Researcher: How does a binder grip a site made mostly of loops, where exposed backbone and charged side chains already have water as a partner? The target is micrococcal nuclease from Solirubrobacter, and the binder is a nanobody.

Target sequence: MARARRARWAAALILACAGCSAAPSDVRQGRVVRVVDGDTLKVRVDGRVETVRVLGIDTPESKRPGAPVECGSRRAGTELRRLVDGRAVELRGDASQDAEDRFGRVLAYVSVEGSDVGEAMVAAGWARPYVYRGVPFARVDAYRAAARAARGRGAGVYGTCGGDFHRAA

Starting nanobody: QVQLQESGGGLVQAGGSLRLSCAASGNTYRISIMGWYRQAPGKEREFVAAINRAGKAGYADSVKGRFTISRDNAKNTVYLQMNSLKPEDTAVYYCASHLDKYWGQGTQVTVSS

Modeller: It has to replace that water with well-placed contacts of its own. All structures and binding effects here are computed, not measured. Numbering runs sequentially along each chain, without an antibody scheme.

Researcher: The first round puts methionine in place of Ile31 in the nanobody's CDR1 and aspartate in place of Asn52 in CDR2. What happens?

Modeller: The variant ranks far lower than the start, with no reliable pose. Ile31 has no steady contact, but Asn52 hydrogen-bonds to the backbone of target Ser96 and rests against Ser96 and Val135. Aspartate cannot donate that bond, which may explain the drop.

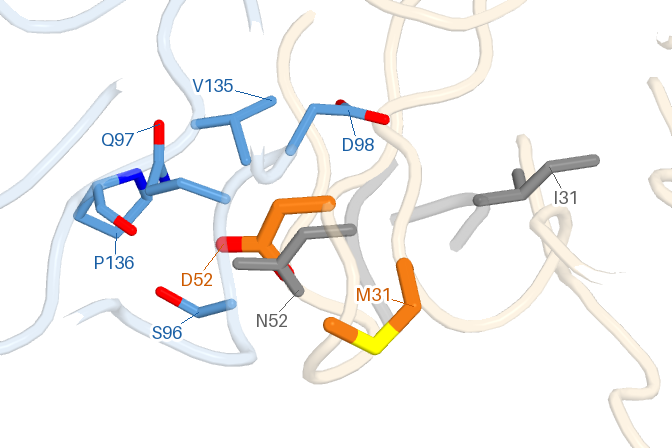
Aspartate in place of Asn52 and methionine in place of Ile31, overlaid on the earlier pose, with old side chains gray, new ones orange and target residues, including Ser96 and Val135, blue. Each close-up shows one of several predicted models, with close polar atoms joined by dashes; the text goes by what most predictions agree on, which may be fewer bonds.

Researcher: And aspartate in place of Asn52, with histidine in place of Leu99 in CDR3?

Modeller: By the score, that is far inferior, and its placement is uncertain. Leu99 ordinarily lies against target Asp98, Asp101 and Tyr132. Histidine's effect there cannot be separated from the aspartate's.

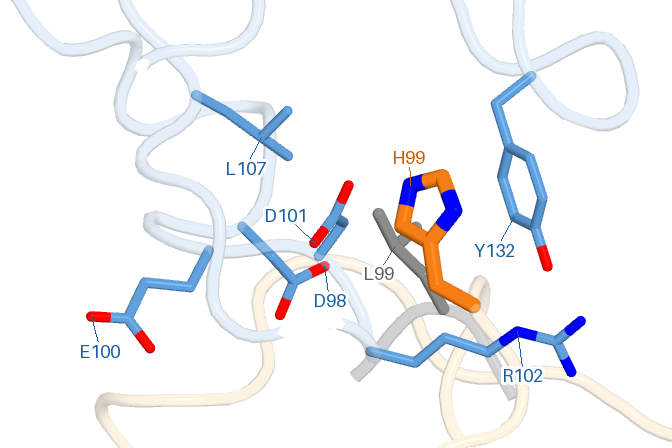
Histidine in place of Leu99, overlaid on the earlier pose near target Asp98, Asp101 and Tyr132.

Researcher: What about serine in place of Ala57 in CDR2 and tyrosine in place of Asp100 in CDR3?

Modeller: The model finds it far less likely to bind and cannot dock it convincingly. Ala57 only grazes target Gly134, whereas Asp100 hydrogen-bonds to target Tyr132. A bulky ring may be unable to reproduce the carboxylate's bond.

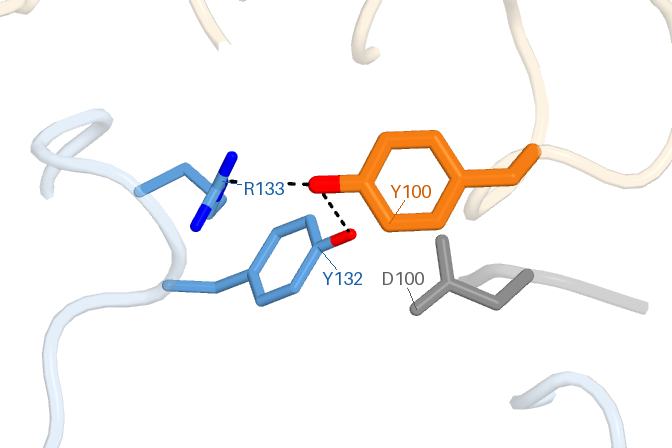
Tyrosine in place of Asp100, beside target Tyr132 and Arg133.

Researcher: Phenylalanine in place of Ser32 in CDR1, and asparagine in place of Lys101 in CDR3?

Modeller: This ranks much lower, without a dependable pose. Ser32 hydrogen-bonds to the target backbone at Ala95, Ser96 and Gln97, which phenylalanine's side chain cannot do. Shortening Lys101, which leans on target Arg102, may also contribute.

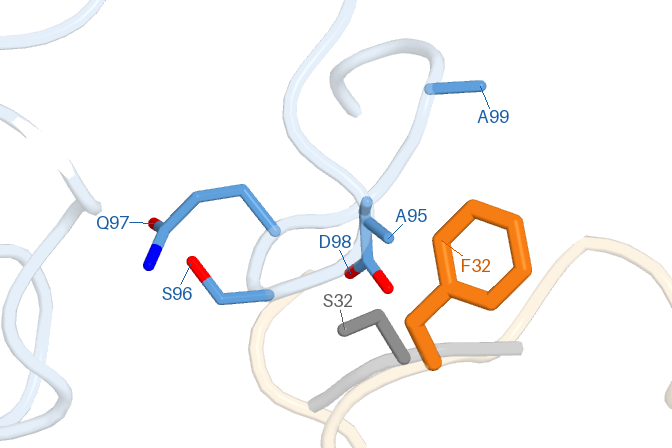
Phenylalanine in place of Ser32, beside target Ala95, Ser96 and Gln97.

Researcher: How about tyrosine in place of Asn52 and arginine in place of Lys101?

Modeller: Binding is far less likely, by the model, and no clear pose emerges. Arginine keeps lysine's charge, so I suspect the tyrosine, which may crowd target Ser96 and Val135 where a small amide fits.

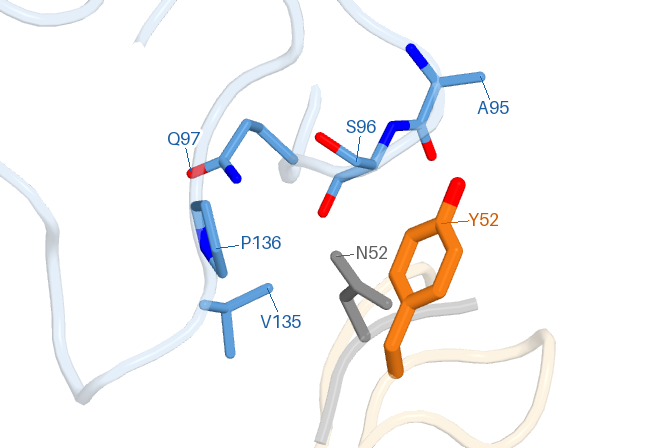
Tyrosine in place of Asn52, near target Ser96 and Val135.

Researcher: Leucine in place of Ile33 in CDR1, with arginine in place of Asn52?

Modeller: The pair is far inferior by the score, leaving the complex unresolved. Ile33 nestles against target Tyr132 and Val135, and its backbone hydrogen-bonds to target Asp98. Different branching could disturb that fit, while arginine may be too long to replace Asn52.

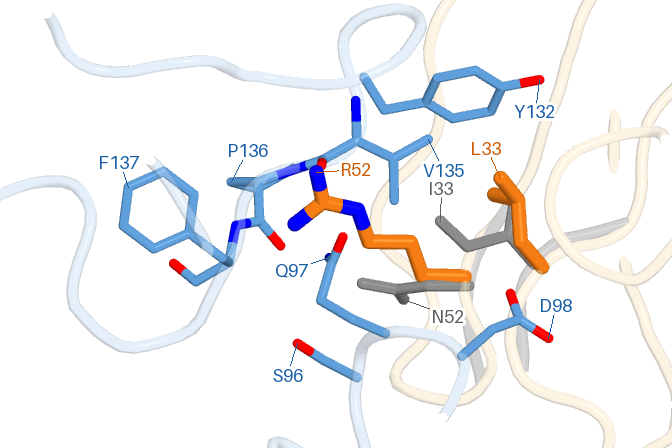
Arginine in place of Asn52 and leucine in place of Ile33, overlaid on the earlier pose near target Ser96, Tyr132 and Val135.

Researcher: What of leucine in place of Ala57 and serine in place of Asp100?

Modeller: It ranks far lower and cannot be placed reliably, so the start remains the running best. Both a small and a large neutral replacement for Asp100 accompany steep drops, suggesting that the carboxylate near target Tyr132 matters.

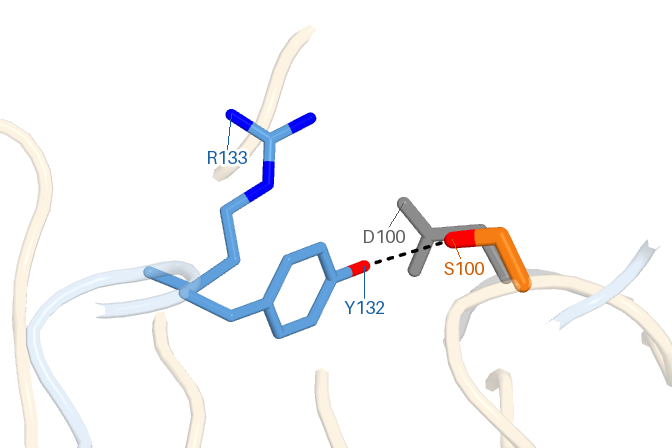
Serine in place of Asp100, beside target Tyr132 and Arg133.

Researcher: Asparagine in place of Ser32, and leucine in place of Ala54 in CDR2?

Modeller: This ranks higher, and both substitutions enter the running best. Asn32 keeps the hydrogen bonds to the target backbone at Ala95 and Gln97, though not Ser96. Leu54 now rests on target Ser96, where alanine has no steady contact. The added burial may help, but neither substitution is isolated.

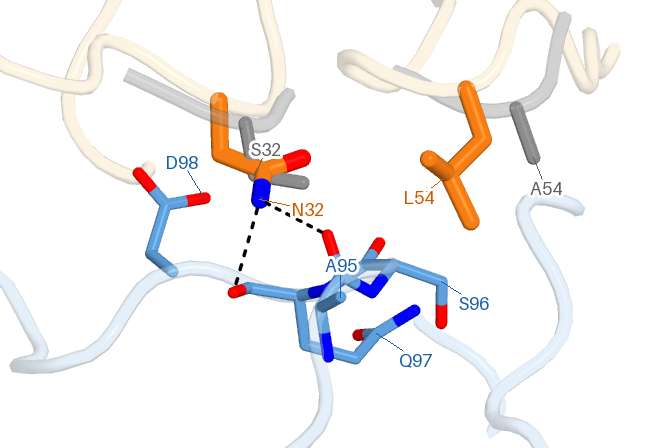
Asparagine in place of Ser32 and leucine in place of Ala54, beside target Ala95, Ser96 and Gln97.

Researcher: On that design, asparagine in place of Gly58 in CDR2 and valine in place of Asp100?

Modeller: By the model it is much less likely to bind, with no settled pose. In the running best, Asp100 bonds to target Tyr132 and also forms a salt bridge with target Arg133; valine can do neither. Gly58 skims the target from Arg133 to Val135, where a side chain might not fit.

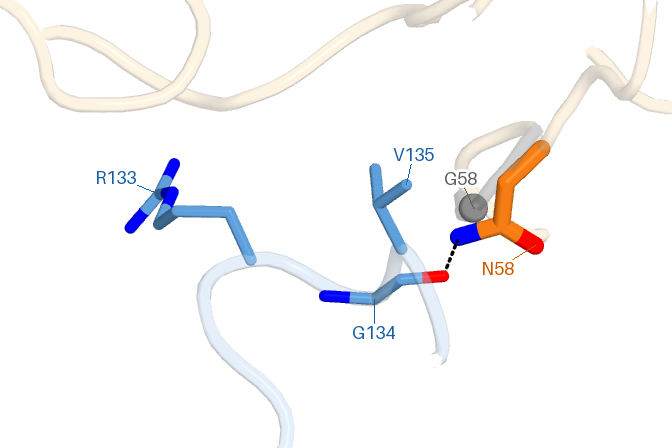
Asparagine in place of Gly58, near target Arg133, Gly134 and Val135.

Researcher: Arginine in place of Lys56 in CDR2, with tyrosine in place of Asp100?

Modeller: The result is far inferior by the score, and its pose is doubtful. Arginine might preserve Lys56's contact with target Pro136, so the missing carboxylate seems the likelier cause.

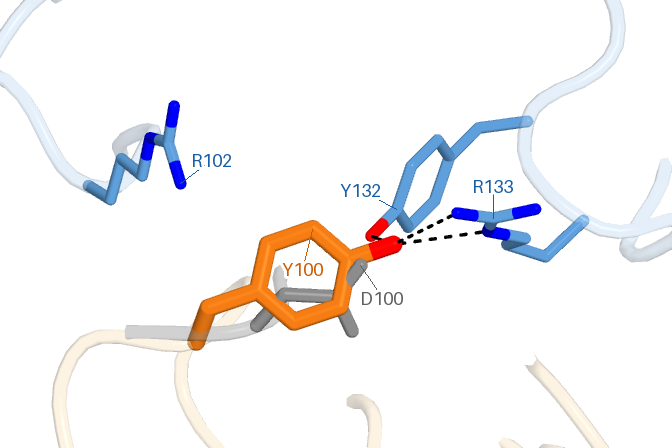
Tyrosine in place of Asp100, near target Arg102, Tyr132 and Arg133.

Researcher: What about isoleucine in place of Asn32 and valine in place of Leu99?

Modeller: That ranks far lower. Ile32 still touches target Gln97 and Asp98 but loses the bonds to the backbone. Val99 keeps leucine's partners and adds target Arg102. Elsewhere, binder Ile33 loses its bond to target Asp98 and its contact with Tyr132, and binder Tyr37 no longer bonds to that tyrosine. Packing apparently cannot make up for the lost hydrogen bonds.

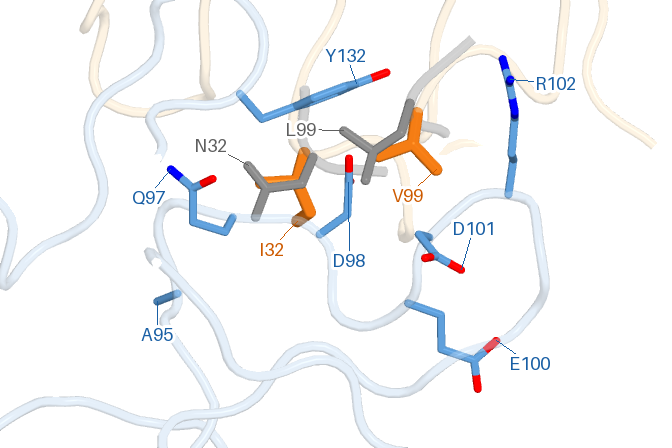
Valine in place of Leu99 and isoleucine in place of Asn32, near target Gln97, Asp98 and Tyr132.

Researcher: Glutamine in place of Leu99, and glutamate in place of Asp100?

Modeller: This is superior by the score and becomes the running best. Gln99 retains leucine's contacts and adds a hydrogen bond to target Asp98, while Glu100 keeps the links to target Tyr132 and Arg133. Binder Ile33 also gains packing against target Gln97 and Asp98. An amide plausibly suits this acidic patch, although the gain belongs to the pair.

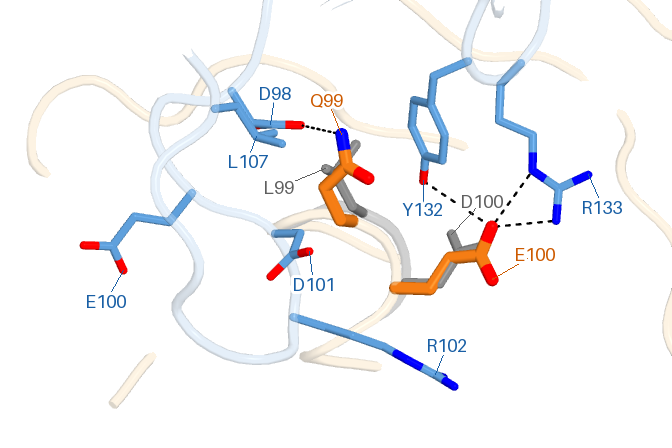
Glutamine in place of Leu99 and glutamate in place of Asp100, near target Asp98, Tyr132 and Arg133.

Researcher: Threonine in place of Ala57, and glycine in place of His98 in CDR3?

Modeller: It ranks about the same, so neither is carried forward. Thr57 brushes target Val135 as well as Gly134, and Gly98, like histidine, only grazes target Asp98, Asp101 and Arg102. Binder Asn32 gains a backbone hydrogen bond to target Asp98, without evident benefit.

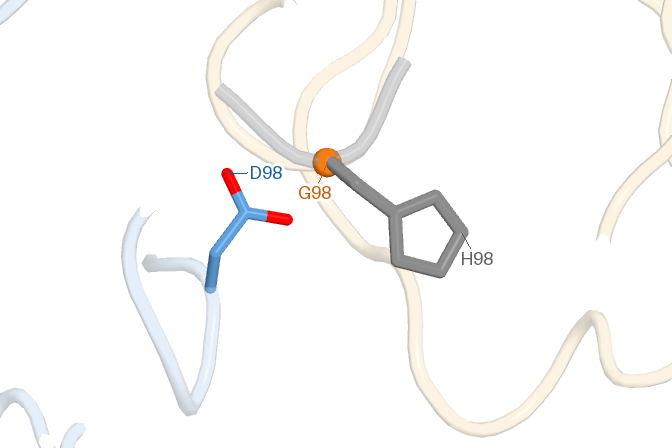
Glycine in place of binder His98, beside target Asp98.

Researcher: How about glutamate in place of Asn32 and glutamine in place of Ile33?

Modeller: The model rates it far less likely to bind and offers no trustworthy pose. Glutamate removes a hydrogen-bond donor and brings negative charge near target Asp98, while glutamine offers a polar group to target Tyr132 and Val135. Either could be responsible.

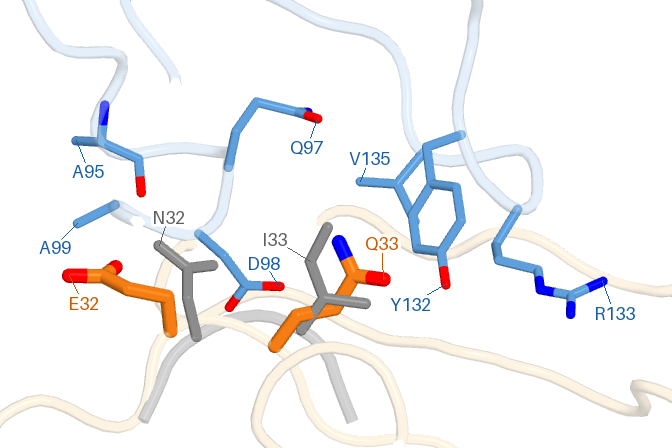
Glutamine in place of Ile33 and glutamate in place of Asn32, near target Asp98, Tyr132 and Val135.

Researcher: In CDR2, valine in place of Ile51 and aspartate in place of Gly58?

Modeller: By the score it is far inferior, with uncertain placement. Ile51 only brushes target Val135, and Gly58 lightly touches the same loop, so the contacts explain little. Glycine may provide necessary room or backbone flexibility.

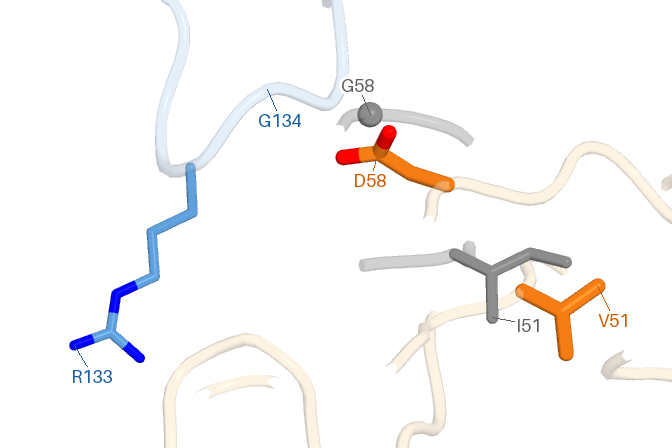
Aspartate in place of Gly58 and valine in place of Ile51, near target Arg133 and Gly134.

Researcher: Tyrosine in place of Ile51, and phenylalanine in place of Lys56?

Modeller: This ranks much lower and has no convincing pose. Both original residues merely graze target Val135 in the running best, so lost contacts do not account for it. The rings might distort CDR2.

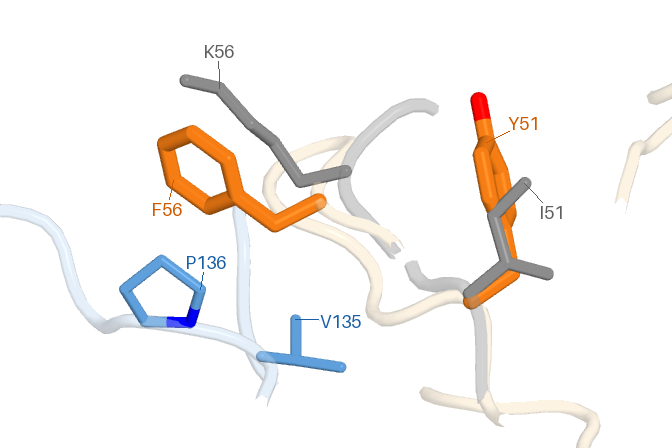
Phenylalanine in place of Lys56 and tyrosine in place of Ile51, overlaid on the earlier pose near target Val135 and Pro136.

Researcher: Which design is best overall?

Modeller: The one carrying Asn32, Leu54, Gln99 and Glu100. It ranks far higher than the start, and its interface is confidently predicted.

Final sequence: QVQLQESGGGLVQAGGSLRLSCAASGNTYRINIMGWYRQAPGKEREFVAAINRLGKAGYADSVKGRFTISRDNAKNTVYLQMNSLKPEDTAVYYCASHQEKYWGQGTQVTVSS

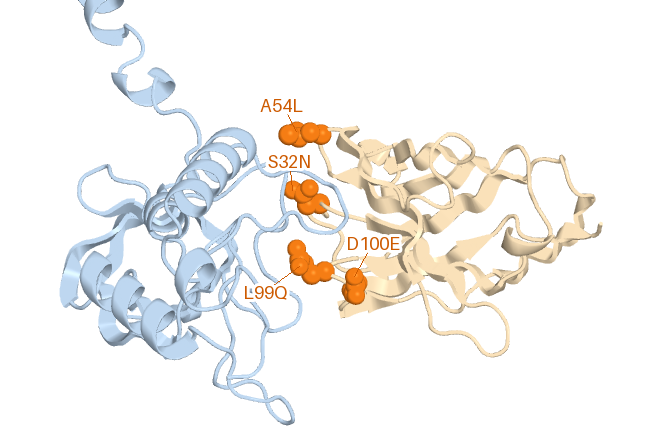
The final complex, with the target pale blue, the binder pale orange and side chains that differ from the start as orange spheres.

Researcher: So what does this target want from a binder?

Modeller: The predictions favor compact hydrogen-bond donors at binder positions 32 and 52, facing the target backbone from Ala95 to Gln97, with Leu54 covering target Ser96. They favor isoleucine at 33 against target Tyr132 and Val135, an amide at 99 for target Asp98, and a carboxylate at 100 for target Tyr132 and Arg133. The binder's framework Tyr37 and Phe47, never varied, also hold Arg133, and its Lys101 rests on target Arg102.

Substitutions come in pairs throughout, so individual preferences are inferences. Still, the predictions argue against neutralizing position 100, replacing Asn52 with anything charged or bulky, putting hydrophobic or acidic groups at 32, or giving Gly58 a side chain.